The target is the plasmid stabilization system protein from Pseudomonadota.

Target sequence: MPIIRSPAAEGDLVDIWLAIANDSPRAADHFLDAIAERILQLAAFPESGPRRPDIGADARALTIGNYLILYRLAEGWIEIVRIVHGARDVSTLF

Starting minibinder sequence: SKTDEEIVQSNLDTFKGLRKLVPLVEDSGLSEEDKKKVVSEIIEGARKLQEGYKIFVKLVEANN

The predicted pose of the binder on its target:
Amino acid sequence: MPIIRSPAAEGDLVDIWLAIANDSPRAADHFLDAIAERILQLAAFPESGPRRPDIGADARALTIGNYLILYRLAEGWIEIVRIVHGARDVSTLF
Amino acid sequence: SKTDEEIVQSNLDTFKGLRKLVPLVEDSGLSEEDKKKVVSEIIEGARKLQEGYKIFVKLVEANN
Repeated sequence: MPIIRSPAAEGDLVDIWLAIANDSPRAADHFLDAIAERILQLAAFPESGPRRPDIGADARALTIGNYLILYRLAEGWIEIVRIVHGARDVSTLF
Repeated sequence: SKTDEEIVQSNLDTFKGLRKLVPLVEDSGLSEEDKKKVVSEIIEGARKLQEGYKIFVKLVEANN
């Protein structure tokens, strides 16, 4: 199942790397690899993230570390909408 | 648009290149102190590029 990352989600990934890289660039790369692996699992199990109707009608979420991967299922494809720290107010992101 | 998609892809490729530069510096013959200085400047440069990209995304979203 094809996966598309929104322009905002691409920017979120860079922000995550930059936030960690000040302490350890290797830890930053490792975490981005872990996010990529979690997203690849959606291709095989598109419904593995619980529905989050509080965020948006079609919203689903996966947790990784202190971050939330927000996505939606379309007809035959997956969109990664945002990747954000779990303390952030997500209600305005969908 | 196709141009917007090209800008997104170019930003990804530029960021990937900046990330690859960090381990090359870490593997260099520089002192540990000098490695930290160089890597710090690379990260600050990446931060500046990210600021520009975020402005682009906001402007595209505001026009939709």

All structures and binding effects described here are computed predictions, and none is an experimental measurement.

## Candidate 1: Phe15

Mutating binder Phe15 to Asp is predicted to strongly disfavor binding. In the starting design, which is the template until a candidate improves on it, this first-helix ring rests against target Val14 and Trp17. The mutant has no reliable bound structure, probably because a short, charged side chain suits that nonpolar patch poorly.

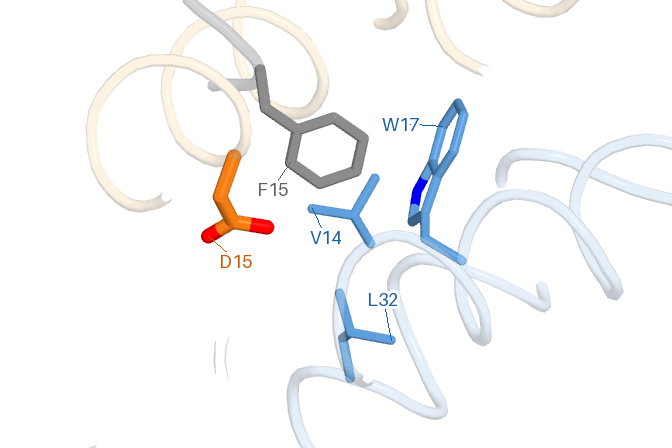
Phe15 to Asp beside target Val14, Trp17 and Leu32, with the old side chain gray, the new one orange and the target's residues blue. Each close-up shows one of several predicted models, with close polar atoms joined by dashes; the description keeps to bonds found in a majority of the models.

## Candidate 2: Phe15 and Gln50

With Phe15 to Gln and Gln50 to Leu, predicted binding weakens. The template's Gln50, on the second helix, hydrogen-bonds to target Asp15 and the Gly11 backbone, which a leucine side chain cannot do. Gln15 meanwhile replaces a nonpolar ring with an amide. Either change could be responsible, and the mutant's placement is uncertain.

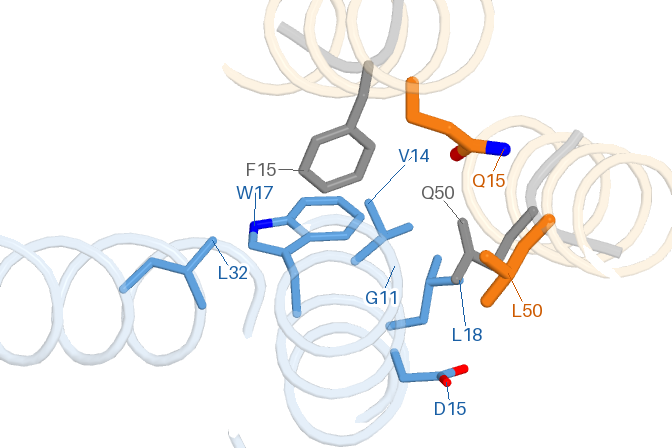
Phe15 to Gln and Gln50 to Leu, with target Gly11, Val14, Asp15 and Trp17.

## Candidate 3: Ala46 and Arg47

In silico, Ala46 to Lys with Arg47 to Pro looks like a major downgrade. Binder Ala46 only grazes target Leu18, while Arg47 hydrogen-bonds to target Asn22. No dependable complex emerges for the mutant. Proline cannot supply that bond and may distort the second helix, though lysine could also crowd the interface.

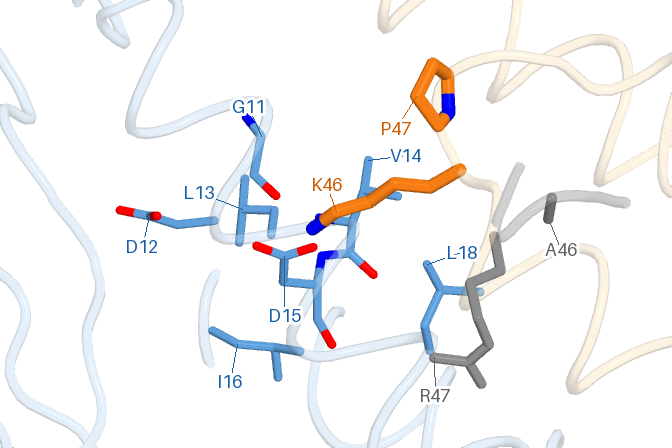
Ala46 to Lys and Arg47 to Pro, laid onto the template's pose near target Val14, Asp15 and Leu18.

## Candidate 4: Arg47 and Gln50

Predicted affinity goes down with Arg47 to Val and Gln50 to Trp. These mutations replace side chains that hydrogen-bond to target Asn22, Gly11 and Asp15, and tryptophan may be too large for the space glutamine occupies. The new contacts cannot be assigned with confidence.

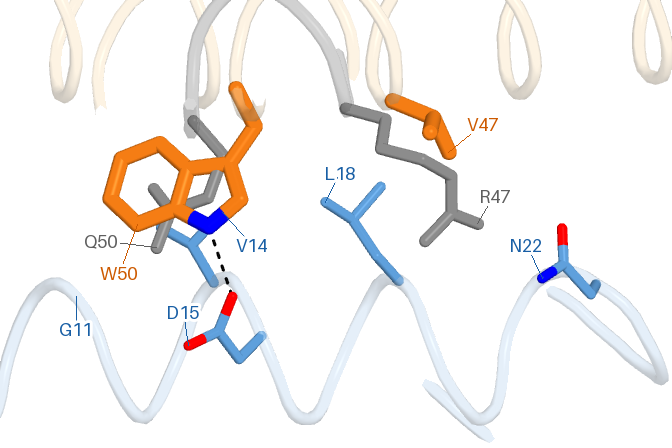
Arg47 to Val and Gln50 to Trp, with target Gly11, Asp15, Leu18 and Asn22.

## Candidate 5: Arg19 and Arg47

Arg19 to Val with Arg47 to Lys is expected to weaken binding. Binder Arg19 lies against target Trp17 and forms a salt bridge with target Asp29. Valine has neither its reach nor its charge, while Lys47 stays positive but offers different hydrogen-bond geometry. Without a trustworthy bound structure, both remain possible causes.

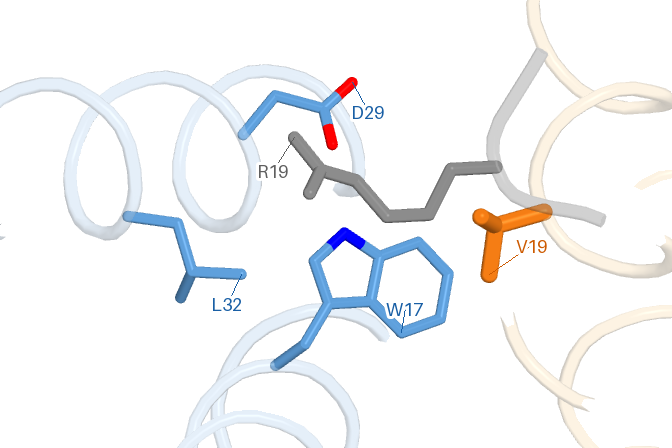
Arg19 to Val, with target Trp17, Asp29 and Leu32.

## Candidate 6: Phe15 and Lys54

Phe15 to Val and Lys54 to Asn together disfavor binding in the model. Val15 still meets target Val14 but no longer reaches Trp17. Asn54 trades a salt bridge with target Asp15 for a hydrogen bond, and binder Gln50 loses its hold on that aspartate. Gains elsewhere, including a salt bridge from Arg19 to target Asp33, apparently do not compensate.

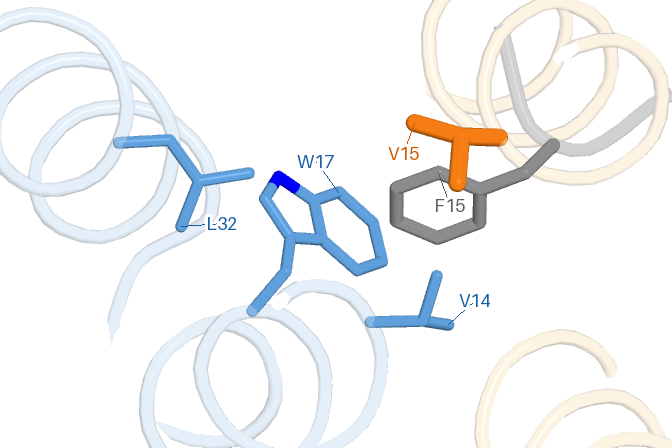
Phe15 to Val, with target Val14, Trp17 and Leu32.

## Candidate 7: Leu12 and Phe15

With Leu12 to Arg and Phe15 to Trp, predicted binding holds roughly steady. Trp15 preserves the contacts with target Val14 and Trp17, suggesting that another aromatic ring is acceptable. Arg12 keeps leucine's packing against target Glu10 and adds a salt bridge to it, but approaches the like-charged target Arg5. Attraction and repulsion may cancel. The template is unchanged.

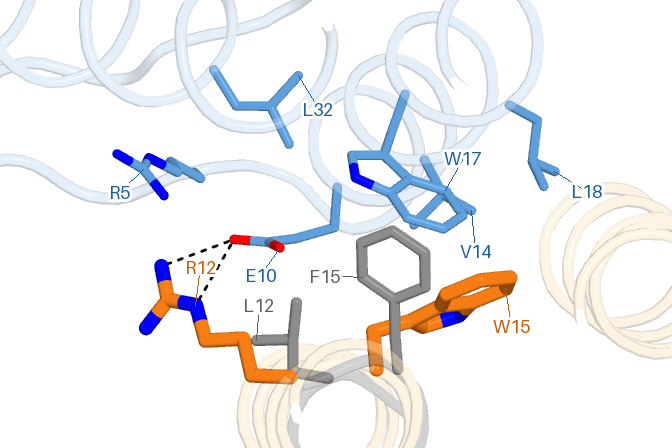
Leu12 to Arg and Phe15 to Trp, with target Arg5, Glu10, Val14 and Trp17.

## Candidate 8: Arg19

Checked computationally, Arg19 to Leu looks like a severe downgrade, and the binder finds no convincing position on the target. Leucine could in principle cover some of target Trp17, but it cannot pair with Asp29. This single mutation suggests that arginine's length and charge matter here.

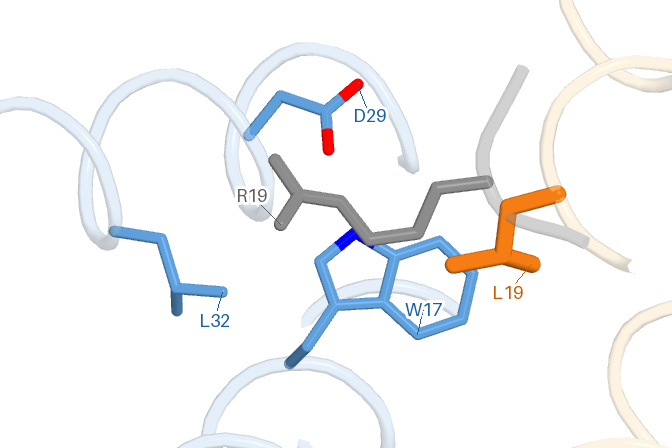
Arg19 to Leu, laid onto the template's pose beside target Trp17, Asp29 and Leu32.

## Candidate 9: Val22 and Pro23

Predicted affinity rises sharply with Val22 to Ala and Pro23 to Arg. Ala22 retains valine's contact with target Pro25 and also reaches Trp17. Whereas Pro23 has no lasting contact, Arg23 lies along target Pro25, Arg26 and Asp29, forming a salt bridge with Asp29 despite the like charge of Arg26.

Farther along the helix, binder Glu26 gains packing against target Pro25 and a hydrogen bond to the Arg26 backbone, and binder Asp27 pairs with that arginine's charge. Removing proline and shrinking its neighbor may let this stretch settle closer, although their shares cannot be separated. This candidate becomes the template.

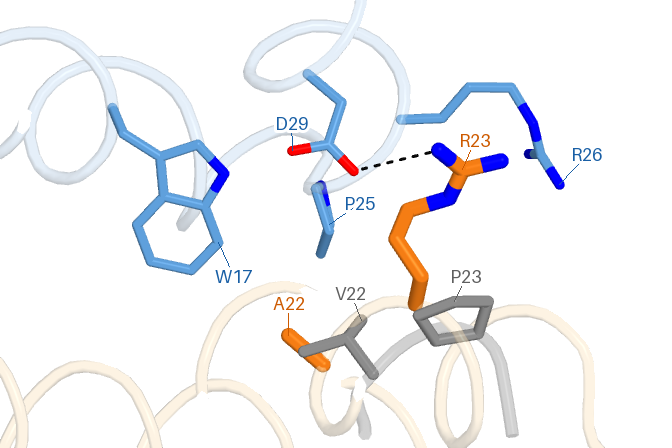
Val22 to Ala and Pro23 to Arg, with target Trp17, Pro25, Arg26 and Asp29.

## Candidate 10: Glu26 and Asp27

Glu26 to Val with Asp27 to Met is expected to weaken binding. Val26 still touches target Pro25 but gives up hydrogen bonds to target Ser24 and the Arg26 backbone. Met27 replaces the salt bridge to Arg26 with a glancing contact, and binder Arg23 also loses packing. This part of the target appears to prefer acidic partners.

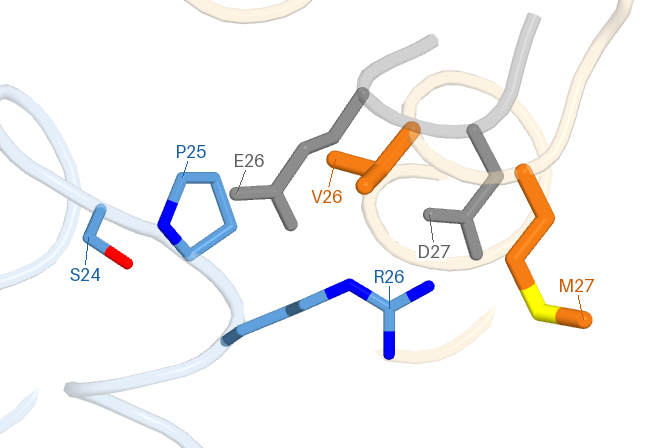
Glu26 to Val and Asp27 to Met, with target Ser24, Pro25 and Arg26.

## Candidate 11: Glu26 and Tyr53

Glu26 to Thr and Tyr53 to Phe are together predicted to disfavor binding. The shorter Thr26 only brushes target Pro25 and Arg26, without glutamate's hydrogen bonds. Phe53 lacks the hydroxyl that bonds to the backbone of target Pro7, and its packing against Pro7 and Gly11 fades. Either loss could explain the decline.

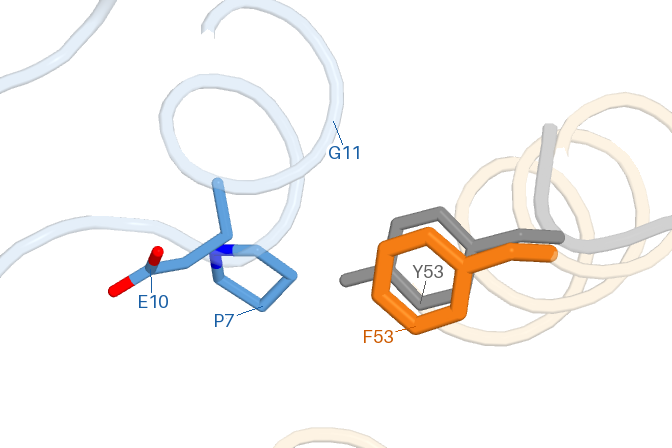
Tyr53 to Phe, with target Pro7, Glu10 and Gly11.

## Candidate 12: Ile43

With Ile43 to Tyr, modelled binding weakens. On the second helix, Ile43 fits against target Trp17, Ala21 and Asn22. Tyrosine instead meets Leu18 and Asn22, while binder Phe15 and Ala22 also lose touch with Trp17. The larger ring may shift how the binder sits around that tryptophan.

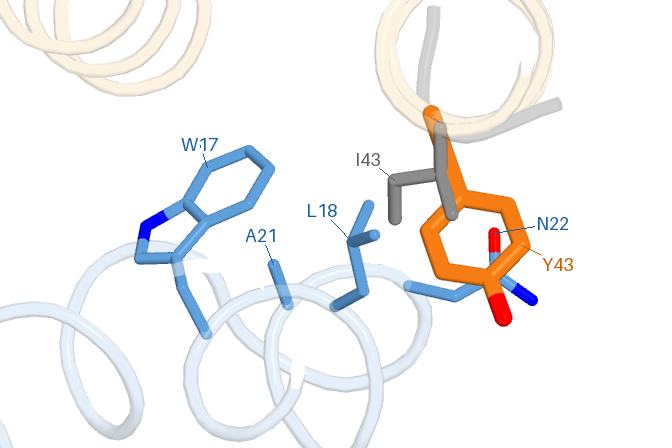
Ile43 to Tyr, with target Trp17, Leu18, Ala21 and Asn22.

## Candidate 13: Ile43

In silico, Ile43 to Met looks like a downgrade. Methionine keeps target Trp17 and Ala21 and exchanges Asn22 for Leu18, while binder Arg47 moves its hydrogen bond from the Leu18 backbone to Asn22. These contacts do not clearly explain the result, though isoleucine's compact, branched shape may fit better than either replacement.

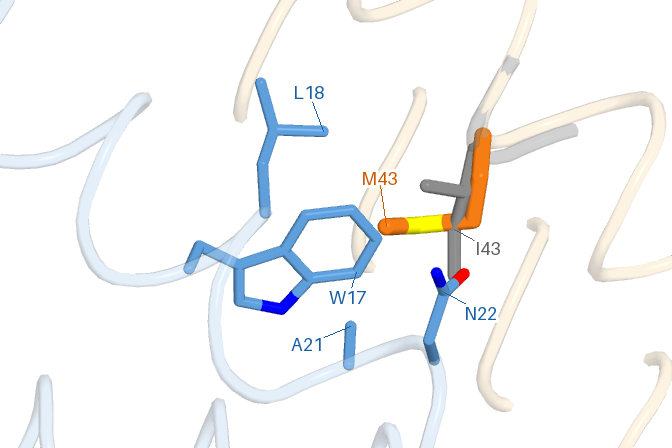
Ile43 to Met, with target Trp17, Leu18, Ala21 and Asn22.

## Candidate 14: Gln50 and Lys54

Computed affinity goes up with Gln50 to Asn and Lys54 to Val. Asn50 retains the hydrogen bonds to target Gly11 and Asp15 and the contact with Val14, but no longer packs against Asp15 or Leu18. Val54 gives up the Asp15 salt bridge and has no persistent target contact.

The contacts alone do not account for the gain. One possibility is that the shorter amide makes the same bonds with less flexibility to lose. Both mutations enter the template.

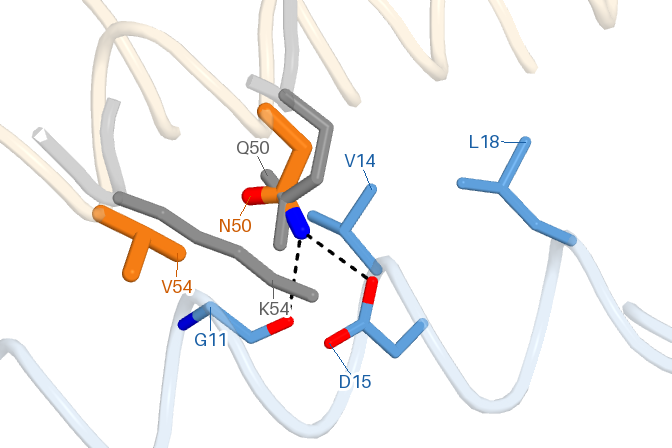
Gln50 to Asn and Lys54 to Val, with target Gly11, Val14, Asp15 and Leu18.

## Candidate 15: Arg19 and Arg47

Arg19 to Tyr with Arg47 to Tyr is expected to weaken binding greatly. The tyrosines preserve the arginines' packing, Tyr19 against target Trp17 and Leu32, and Tyr47 against target Leu18. However, position 19 loses its salt bridge to target Asp29, and binder Phe15 slips off Trp17 and Leu32. A need for positive charge would fit every replacement of Arg19 so far, though Tyr47 may contribute.

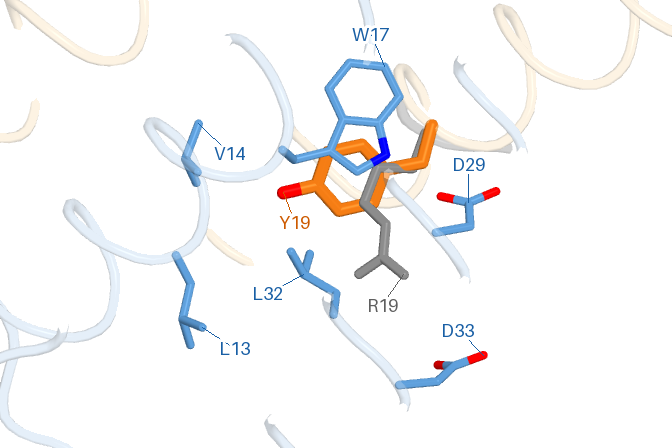
Arg19 to Tyr, with target Trp17, Asp29, Leu32 and Asp33.

## Candidate 16: Asn50 and Tyr53

Asn50 to Val and Tyr53 to Ile together strongly disfavor binding in the model. Val50 cannot hydrogen-bond to target Gly11 or Asp15 and scarcely reaches Val14. Ile53 loses tyrosine's bond to target Pro7 along with its packing. Binder Val8 and Val57 also leave Pro7, suggesting that this whole end of the interface loosens.

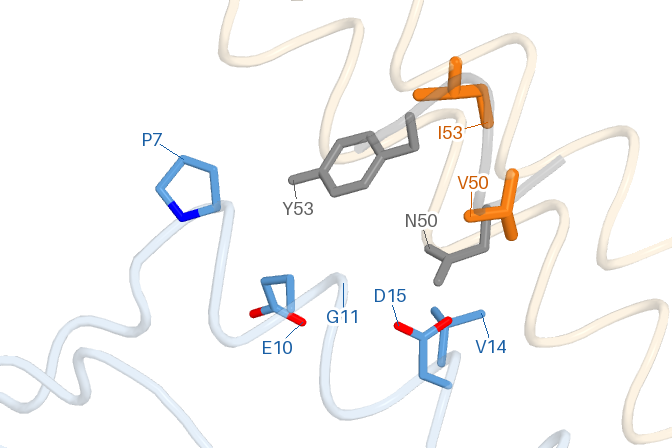
Asn50 to Val and Tyr53 to Ile, with target Pro7, Gly11, Val14 and Asp15.

## Candidate 17: Asn11

With Asn11 to Phe, predicted binding improves. Neither side chain makes sustained contact with the target from this first-helix position. Binder Val8 even loses contact with target Pro7, as does Phe15 with target Trp17 and Leu32, so the contacts leave the gain unexplained. Phenylalanine may stabilize the binder itself, since it generally suits a helix better than asparagine. The mutation is kept.

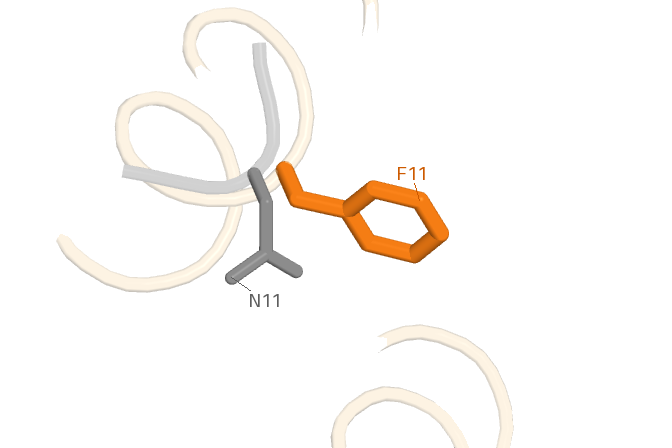
Asn11 to Phe, with no target residue near enough to be drawn.

## What the target wants from a binder

Candidate 17 is the best design overall, with far better predicted binding than the start. It carries Asn11 to Phe, Val22 to Ala, Pro23 to Arg, Gln50 to Asn and Lys54 to Val.

Final sequence: SKTDEEIVQSFLDTFKGLRKLARLVEDSGLSEEDKKKVVSEIIEGARKLNEGYVIFVKLVEANN

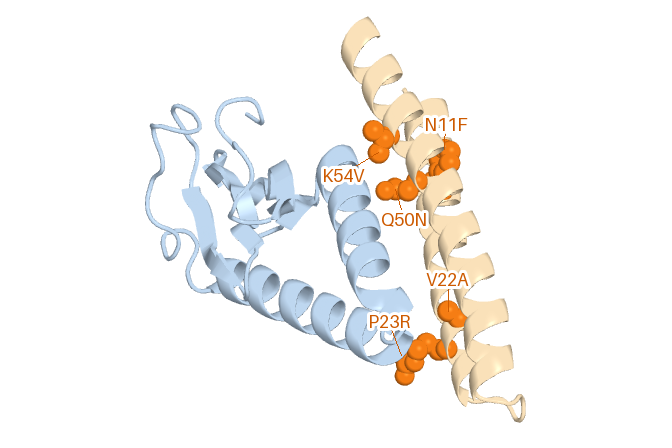
The final complex, with the target pale blue, the binder pale orange and the side chains that differ from the start as orange spheres.

On the binder's first helix, the predictions favor an aromatic residue at 15 against target Val14, and arginine at 19 to lie on target Trp17 and pair with Asp29. They favor Ala22 together with Arg23, followed by acidic residues at 26 and 27 that engage the backbone and charge of target Arg26.

On the second helix, they favor isoleucine at 43 against target Trp17 and Ala21, an amide at 50 for target Gly11 and Asp15, and tyrosine at 53 for the backbone of target Pro7. Binder Phe11 is also favored, as is Val54 when paired with Asn50, although neither steadily touches the target.

The predictions argue against replacing Arg19, placing small or polar residues at 15, or using tyrosine or methionine at 43. On the less direct evidence of paired mutations, they also discourage proline within the binding helices and the removal of polar groups at 26, 27, 50 and 53.